Designing a nanobody against a VOC family protein

A site that mixes exposed aromatic rings with acidic side chains poses two chemical problems at once. The rings offer surface to bury, while the carboxylates are costly to take out of water unless they find polar partners. Our target, a VOC family protein, presents such a site across its strands and loops. All effects on binding here are estimated from modeled structures, and none has been tested by experiment.

The target sequence is MKAKVKQIECVYIPITNPYESADWYQRNLGLELINPVTEDQVQLRIGDNQAIFLIKTKEKTTLNYIEVGGTEMSALTLEVTNIEEIYYNMKTNGVRIEGINETDGCGDFFEVFDPDGNKISIWGGWK

The starting nanobody is QVQLVETGGGLVQAGGSLRLSCAASGNIAGITEMGWFRQAPGKQRELVAAITSSGTTKYADSVKGRFTISRDNTKGSVYLQMNSLKPEDTAVYYCAALLFFSSPRPKNYWGRGTQVTVSS

Numbering runs sequentially along each chain, without an antibody scheme. At the start, binder residues from the framework and all three CDRs surround the target's W126, while CDR3 also lies across target M73, T77, C106, F109 and W123. Every edit is to the binder. Each trial is built on and compared with the best design so far, called the reference.

Trial 1 is E33→R + S102→R. In CDR1, E33 rests against target W126; in CDR3, S102 has no lasting contact. Against the reference, the variant is predicted to bind tighter, and both edits are carried forward. R33 forms a salt bridge with target E79 and lies against W123 and W126, while R102 pairs with target E67. Binder R105 gains a hydrogen bond to the target's G99 backbone, though binder F100 leaves T77. Charge complementarity is the likely reason, but the two arginines cannot be credited separately.

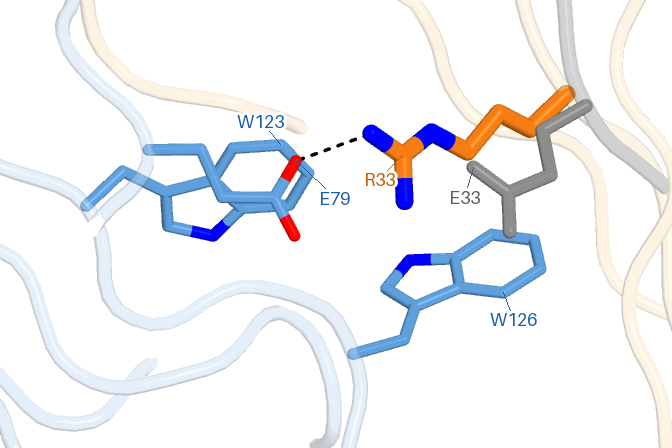
E33→R with target E79, W123 and W126, with the old side chain in gray, the new one in orange and target residues in blue. Only one of the repeated predictions is pictured each time, with dashes for its possible hydrogen bonds; the text goes by what most predictions agree on, which may be fewer bonds.

Trial 2 is R33→T + K58→H + L98→V. R33 holds target E79 and both tryptophans, K58 in CDR2 grazes W126, and L98 in CDR3 touches W123 and W126. At a glance, the prediction is that this hurts binding badly. No reliable binding mode emerges. Shortening two side chains that meet the tryptophans, and removing the partner of E79, could explain it.

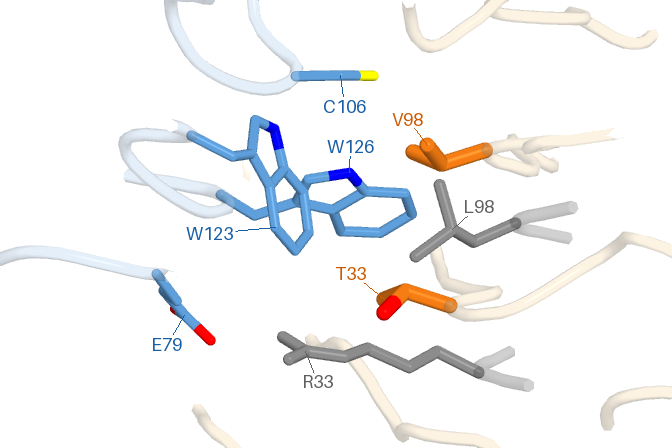
L98→V and R33→T with target E79, C106, W123 and W126.

Trial 3 is P104→G + N108→T, both in CDR3. P104 leans on target M73, while N108 touches C106 and hydrogen-bonds to W126. The mutant classes as affinity-neutral in the prediction, and the reference stays. T108 keeps the hydrogen bond, and G104 only brushes the target. Binder F37 and W110 gain contact with C106, but the R33 salt bridge and W110's hold on target D104 disappear. Gains and losses may roughly cancel.

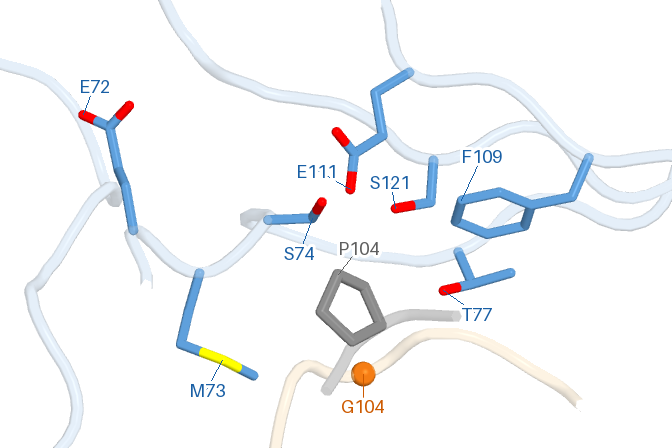
P104→G with target M73, T77, F109 and their neighbors.

Trial 4 is R33→N + P104→V. R33 bridges to target E79 beside the tryptophans, and P104 touches M73. The computed verdict is greatly reduced binding. The complex cannot be placed with confidence. Asparagine lacks arginine's reach and charge, and a branched valine may suit the loop poorly; either could be responsible.

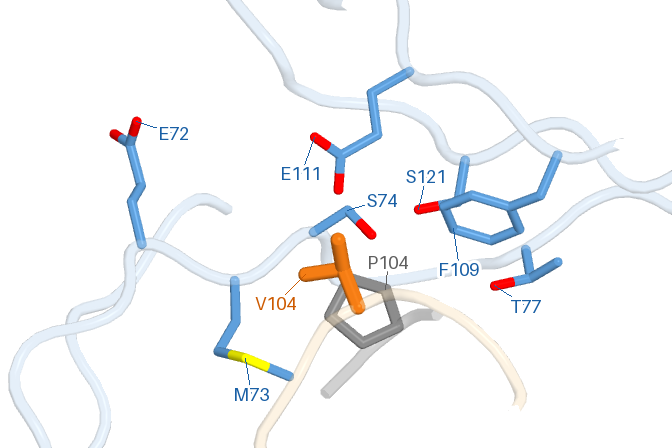
P104→V with target M73, T77, F109 and their neighbors.

Trial 5 is A97→I + P106→V, both in CDR3. A97 scarcely reaches target W126, whereas P106 sits against C106, F109 and W123. The predicted call is a large loss of binding. There is no dependable pose to inspect. Proline may both fit this hydrophobic patch and shape the loop, though the added bulk at 97 is also a suspect.

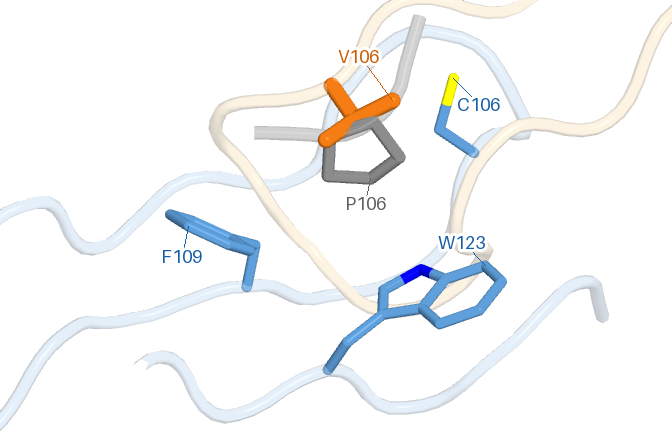
P106→V, laid onto the reference pose, with target C106, F109 and W123.

Trial 6 is K58→E + F101→D + P104→G. K58 grazes target W126, F101 in CDR3 has no steady partner, and P104 touches M73. Set beside the reference, this variant is expected to bind tighter, and it becomes the new reference. Neither new acid holds onto the target, and G104 just skims M73 and F109. Binder R105 gains a salt bridge with target E111, while binder W110 loses target D104. A more flexible loop might let R105 settle, but the glycine brought no gain in trial 3, so the cause remains uncertain.

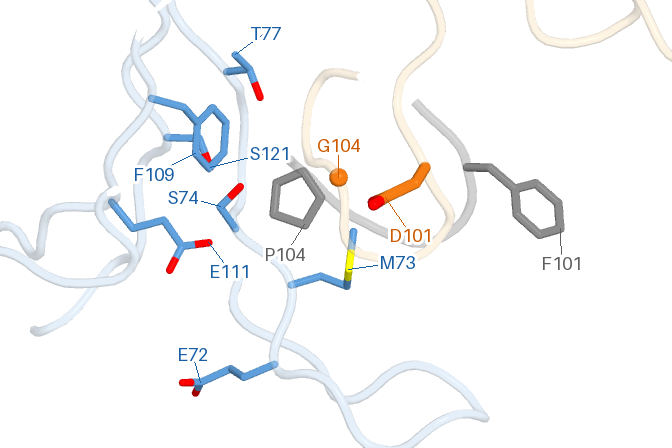
P104→G and F101→D with target M73, F109, E111 and their neighbors.

Trial 7 is R33→Y + L98→F + S103→Y. R33 and L98 share the target's tryptophans, R33 also pairs with E79, and S103 in CDR3 lightly touches T71 and M73. A quick look at the prediction shows binding much impaired. No convincing complex forms in the model. Three new rings may crowd the interface, and tyrosine cannot replace the positive charge.

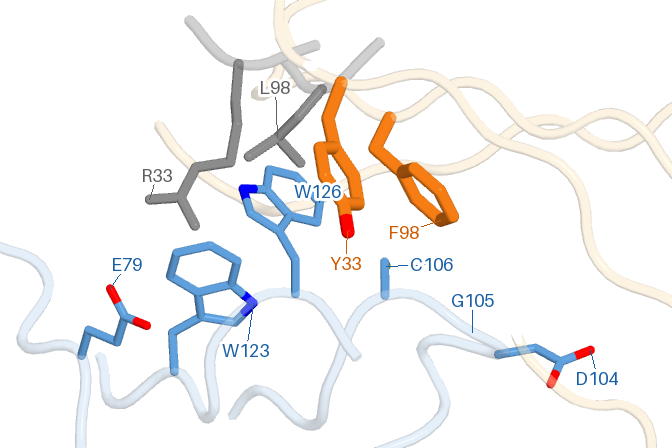
L98→F and R33→Y with target E79, W123, W126 and nearby loop residues.

Trial 8 is L99→I + F100→W, both in CDR3. L99 makes no persistent contact, and F100 rests on target W123. The predicted class is affinity-enhancing, and both edits enter the reference. I99 still has no partner, but W100 spans target T77 and W123. The larger indole plausibly covers more of the strand surface, although an indirect contribution from I99 cannot be excluded.

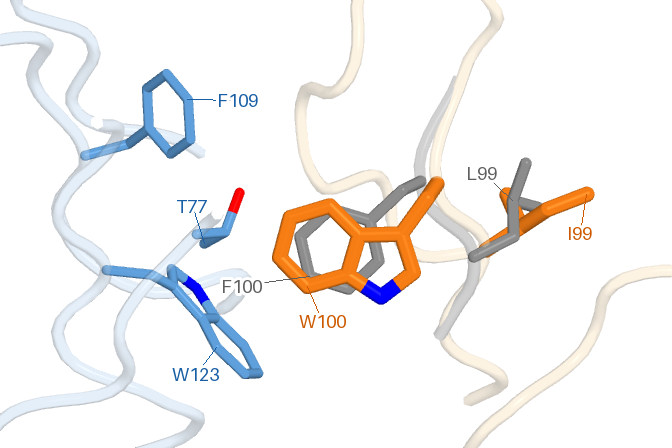
F100→W and L99→I with target T77, F109 and W123.

Trial 9 is R33→P + G104→P. R33 engages target E79, W123 and W126, while G104 skims M73 and F109. The verdict from modeling is sharply reduced binding. The model settles on no trustworthy arrangement. Earlier references accommodated proline at 104, so suspicion falls mainly on P33, which removes the charge and constrains the backbone.

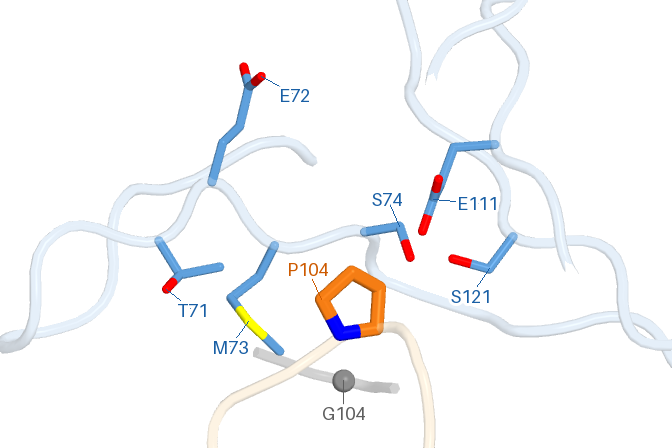
G104→P with target T71, M73, E111 and their neighbors.

Trial 10 is R33→G + G35→M, both in CDR1. R33 covers the target's tryptophans and pairs with E79; G35 is only just in contact with W126. Here the prediction calls for far weaker binding. M35 reaches target C106 and W126, but G33 retains almost nothing. Binder F37 and A96 lose W126, binder L47 loses a backbone hydrogen bond to target K127, and binder R105 comes near the like-charged target K119. Methionine may gain its contacts by displacing the tryptophan from its other partners.

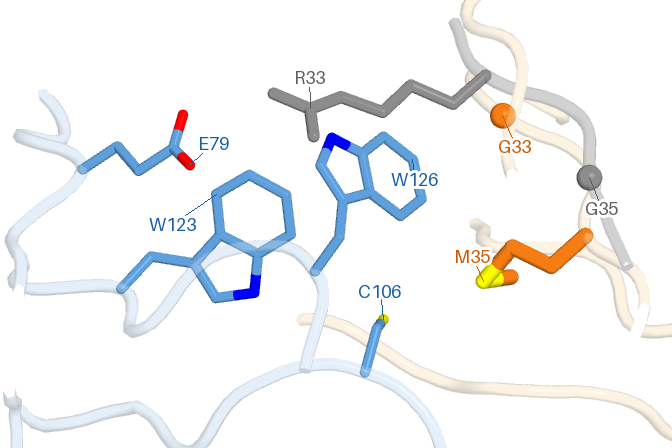
R33→G and G35→M with target E79, C106, W123 and W126.

Trial 11 is R105→E + N108→A, both in CDR3. R105 lies on target F109, bridges to E111 and hydrogen-bonds to the G99 backbone. N108 touches C106 and hydrogen-bonds to W126. Compared with the reference, the variant is predicted to bind much more weakly. E105 keeps only F109, and A108 merely brushes target D104 and C106. Binder L47 also lets go of K127, and binder S103 loses a hydrogen bond to T71. The loss of polar anchors at both edited positions probably accounts for this.

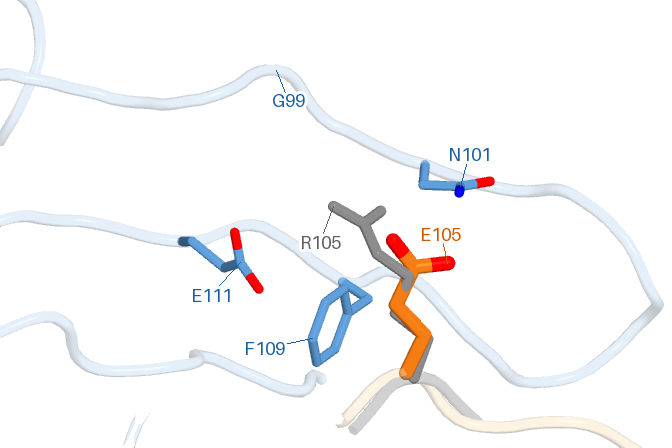
R105→E with target G99, N101, F109 and E111.

Trial 12 is R33→K + L98→D. Both old residues contact target W123 and W126, and R33 also pairs with E79. In brief, this seems to hurt modeled binding severely. No credible pose is found. Lysine preserves the charge at 33, but aspartate puts a carboxylate against aromatic rings, where shedding water is likely to be expensive.

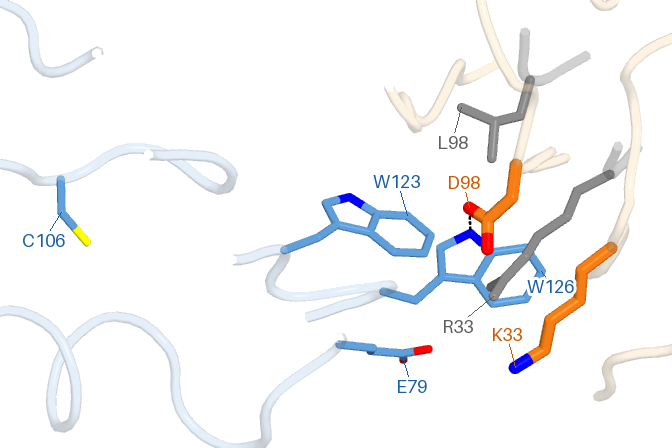
L98→D and R33→K with target E79, C106, W123 and W126.

Trial 13 is R33→K + A50→M + N108→D. All three old residues touch target W126, including A50 from CDR2; R33 adds E79 and W123, and N108 adds C106. This mutant classes as strongly affinity-reducing in the prediction. K33 and M50 touch W126, but lysine misses E79 and W123, suggesting that charge alone cannot replace arginine's flat guanidinium. D108 leaves W126, hydrogen-bonds to the target's C106 backbone and sits near target D104, where repulsion is likely. The hydrogen bonds to target K127 and T71 also go.

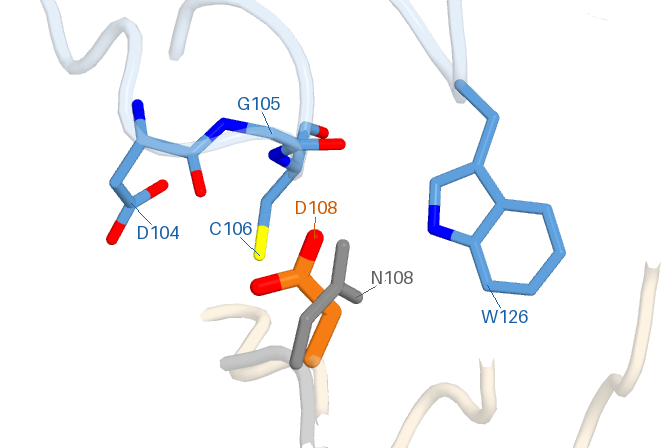
N108→D with target D104, G105, C106 and W126.

Trial 14 is R102→L + P106→V. R102 by now simply rests against target E67, and P106 touches C106, F109 and W123. The predicted verdict is a steep fall in binding. L102 finds no partner, and V106 keeps C106 and F109 but loses W123. Binder N108 gains a hydrogen bond to the target's G105 backbone, yet W100 loses both its contacts and S103 its bond to T71. Such scattered changes suggest a shifted CDR3, consistent with proline helping to shape it.

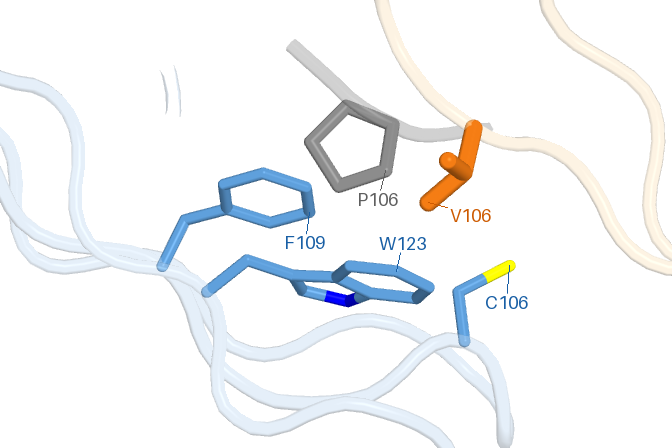
P106→V with target C106, F109 and W123.

Trial 15 is L98→H + R102→K. L98 touches both target tryptophans, and R102 rests on E67. The computed call is reduced binding. H98 keeps both tryptophans, while K102 leaves E67 and only grazes M73. Binder S103 and R105 lose their hydrogen bonds to target T71 and G99. Arginine may steady this stretch better than lysine, and polar histidine may suit the rings less well than leucine.

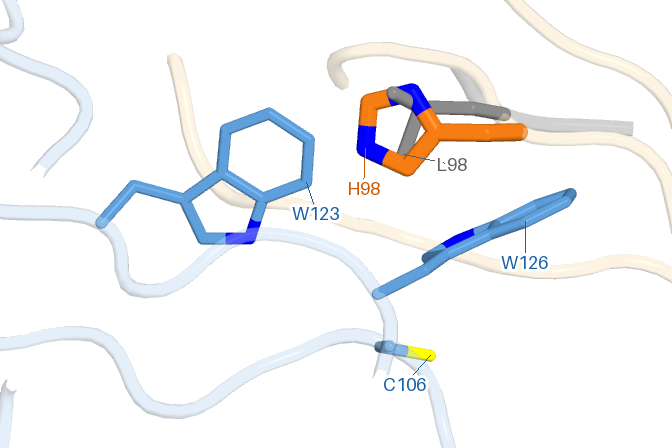
L98→H with target C106, W123 and W126.

Trial 16 is G35→Y + L98→M. G35 sits at the edge of contact with target W126, and L98 meets W123 and W126. Relative to the reference, the variant is expected to bind far more weakly. Its placement is too uncertain to read contacts. Methionine is a fairly mild substitute for leucine, so the likelier problem is tyrosine taking space that W126 needs.

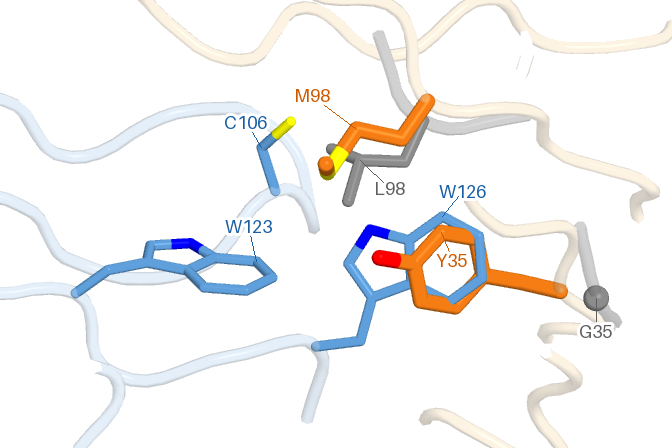
L98→M and G35→Y, laid onto the reference pose, with target C106, W123 and W126.

Trial 17 is S54→G + R105→E. S54 in CDR2 has no stable contact, while R105 engages target G99, F109 and E111. On a quick pass, the prediction is that this hurts binding. G54 stays uninvolved. E105 keeps F109 but loses G99 and now faces the like charge of E111, and binder S103 loses its bond to T71. Charge reversal is the probable cause, and the milder loss than in trial 11 hints that N108 mattered there too.

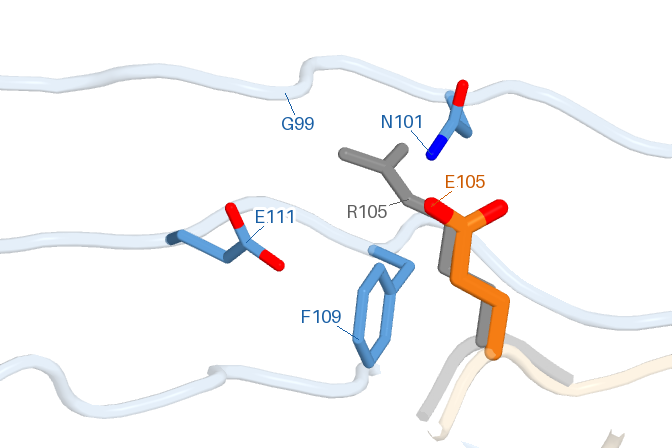
R105→E with target G99, N101, F109 and E111.

Trial 18 is G35→Y + R105→F + N108→F. G35 grazes target W126, R105 holds G99, F109 and E111, and N108 holds C106 and W126. The predicted class is strongly affinity-reducing. No well-defined complex results. Phenylalanines cannot supply the polar bonds at 105 and 108, and tyrosine may again crowd W126.

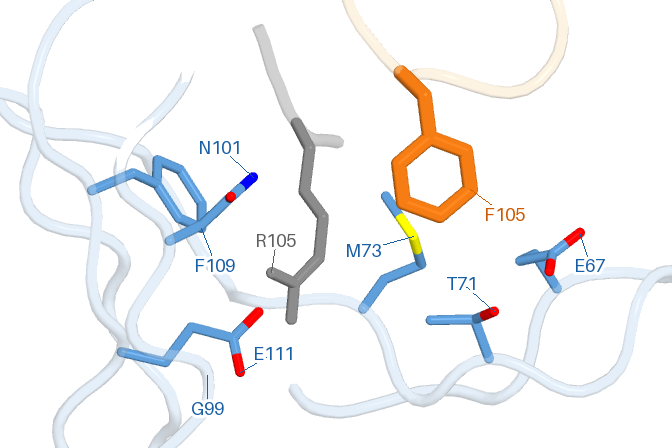
R105→F, laid onto the reference pose, with target G99, F109, E111 and their neighbors.

The best design is the reference from trial 8, carrying E33→R + K58→E + L99→I + F100→W + F101→D + S102→R + P104→G. It is predicted to bind far better than the start, with moderate confidence in the modeled interface.

Its sequence is QVQLVETGGGLVQAGGSLRLSCAASGNIAGITRMGWFRQAPGKQRELVAAITSSGTTEYADSVKGRFTISRDNTKGSVYLQMNSLKPEDTAVYYCAALIWDRSGRPKNYWGRGTQVTVSS

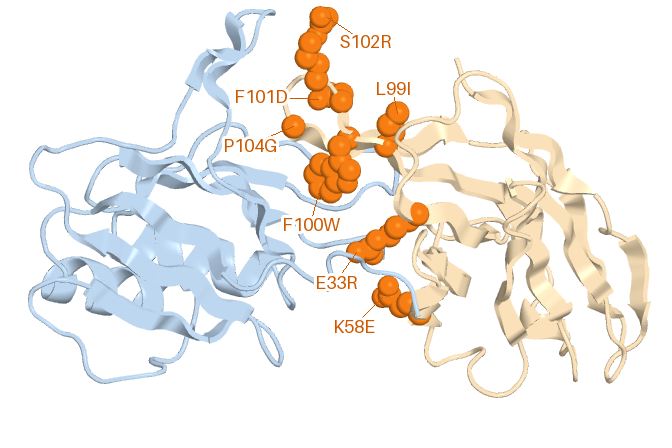
The final complex, with the target in pale blue, the binder in pale orange and side chains that differ from the start as orange spheres.

The predictions favor a close hydrophobic fit around the target's tryptophans. Binder F37, L47, A50, A96 and L98 surround W126, with glycine at 35 apparently leaving it room. Target W123 is covered by leucine at 98, a broad ring at 100 and proline at 106, which also meets C106 and F109.

Around this core, they favor arginines facing the target's acids: binder R33 with E79, R105 with E111, R102 against E67, and framework R45 with D104. Small polar residues complete the fit, with binder S103 hydrogen-bonding to target T71 and N108 to W126, while the L47 backbone bonds to that of K127. Positions 58, 99 and 101 accept changes without making steady contacts, and 104 accommodates glycine or proline.

The predictions disfavor bulk at binder position 35, acids at 98, 105 or 108, and replacing R33, R102 or P106, even with lysine for the arginines. Since every trial combines edits, these preferences for single positions remain inferences.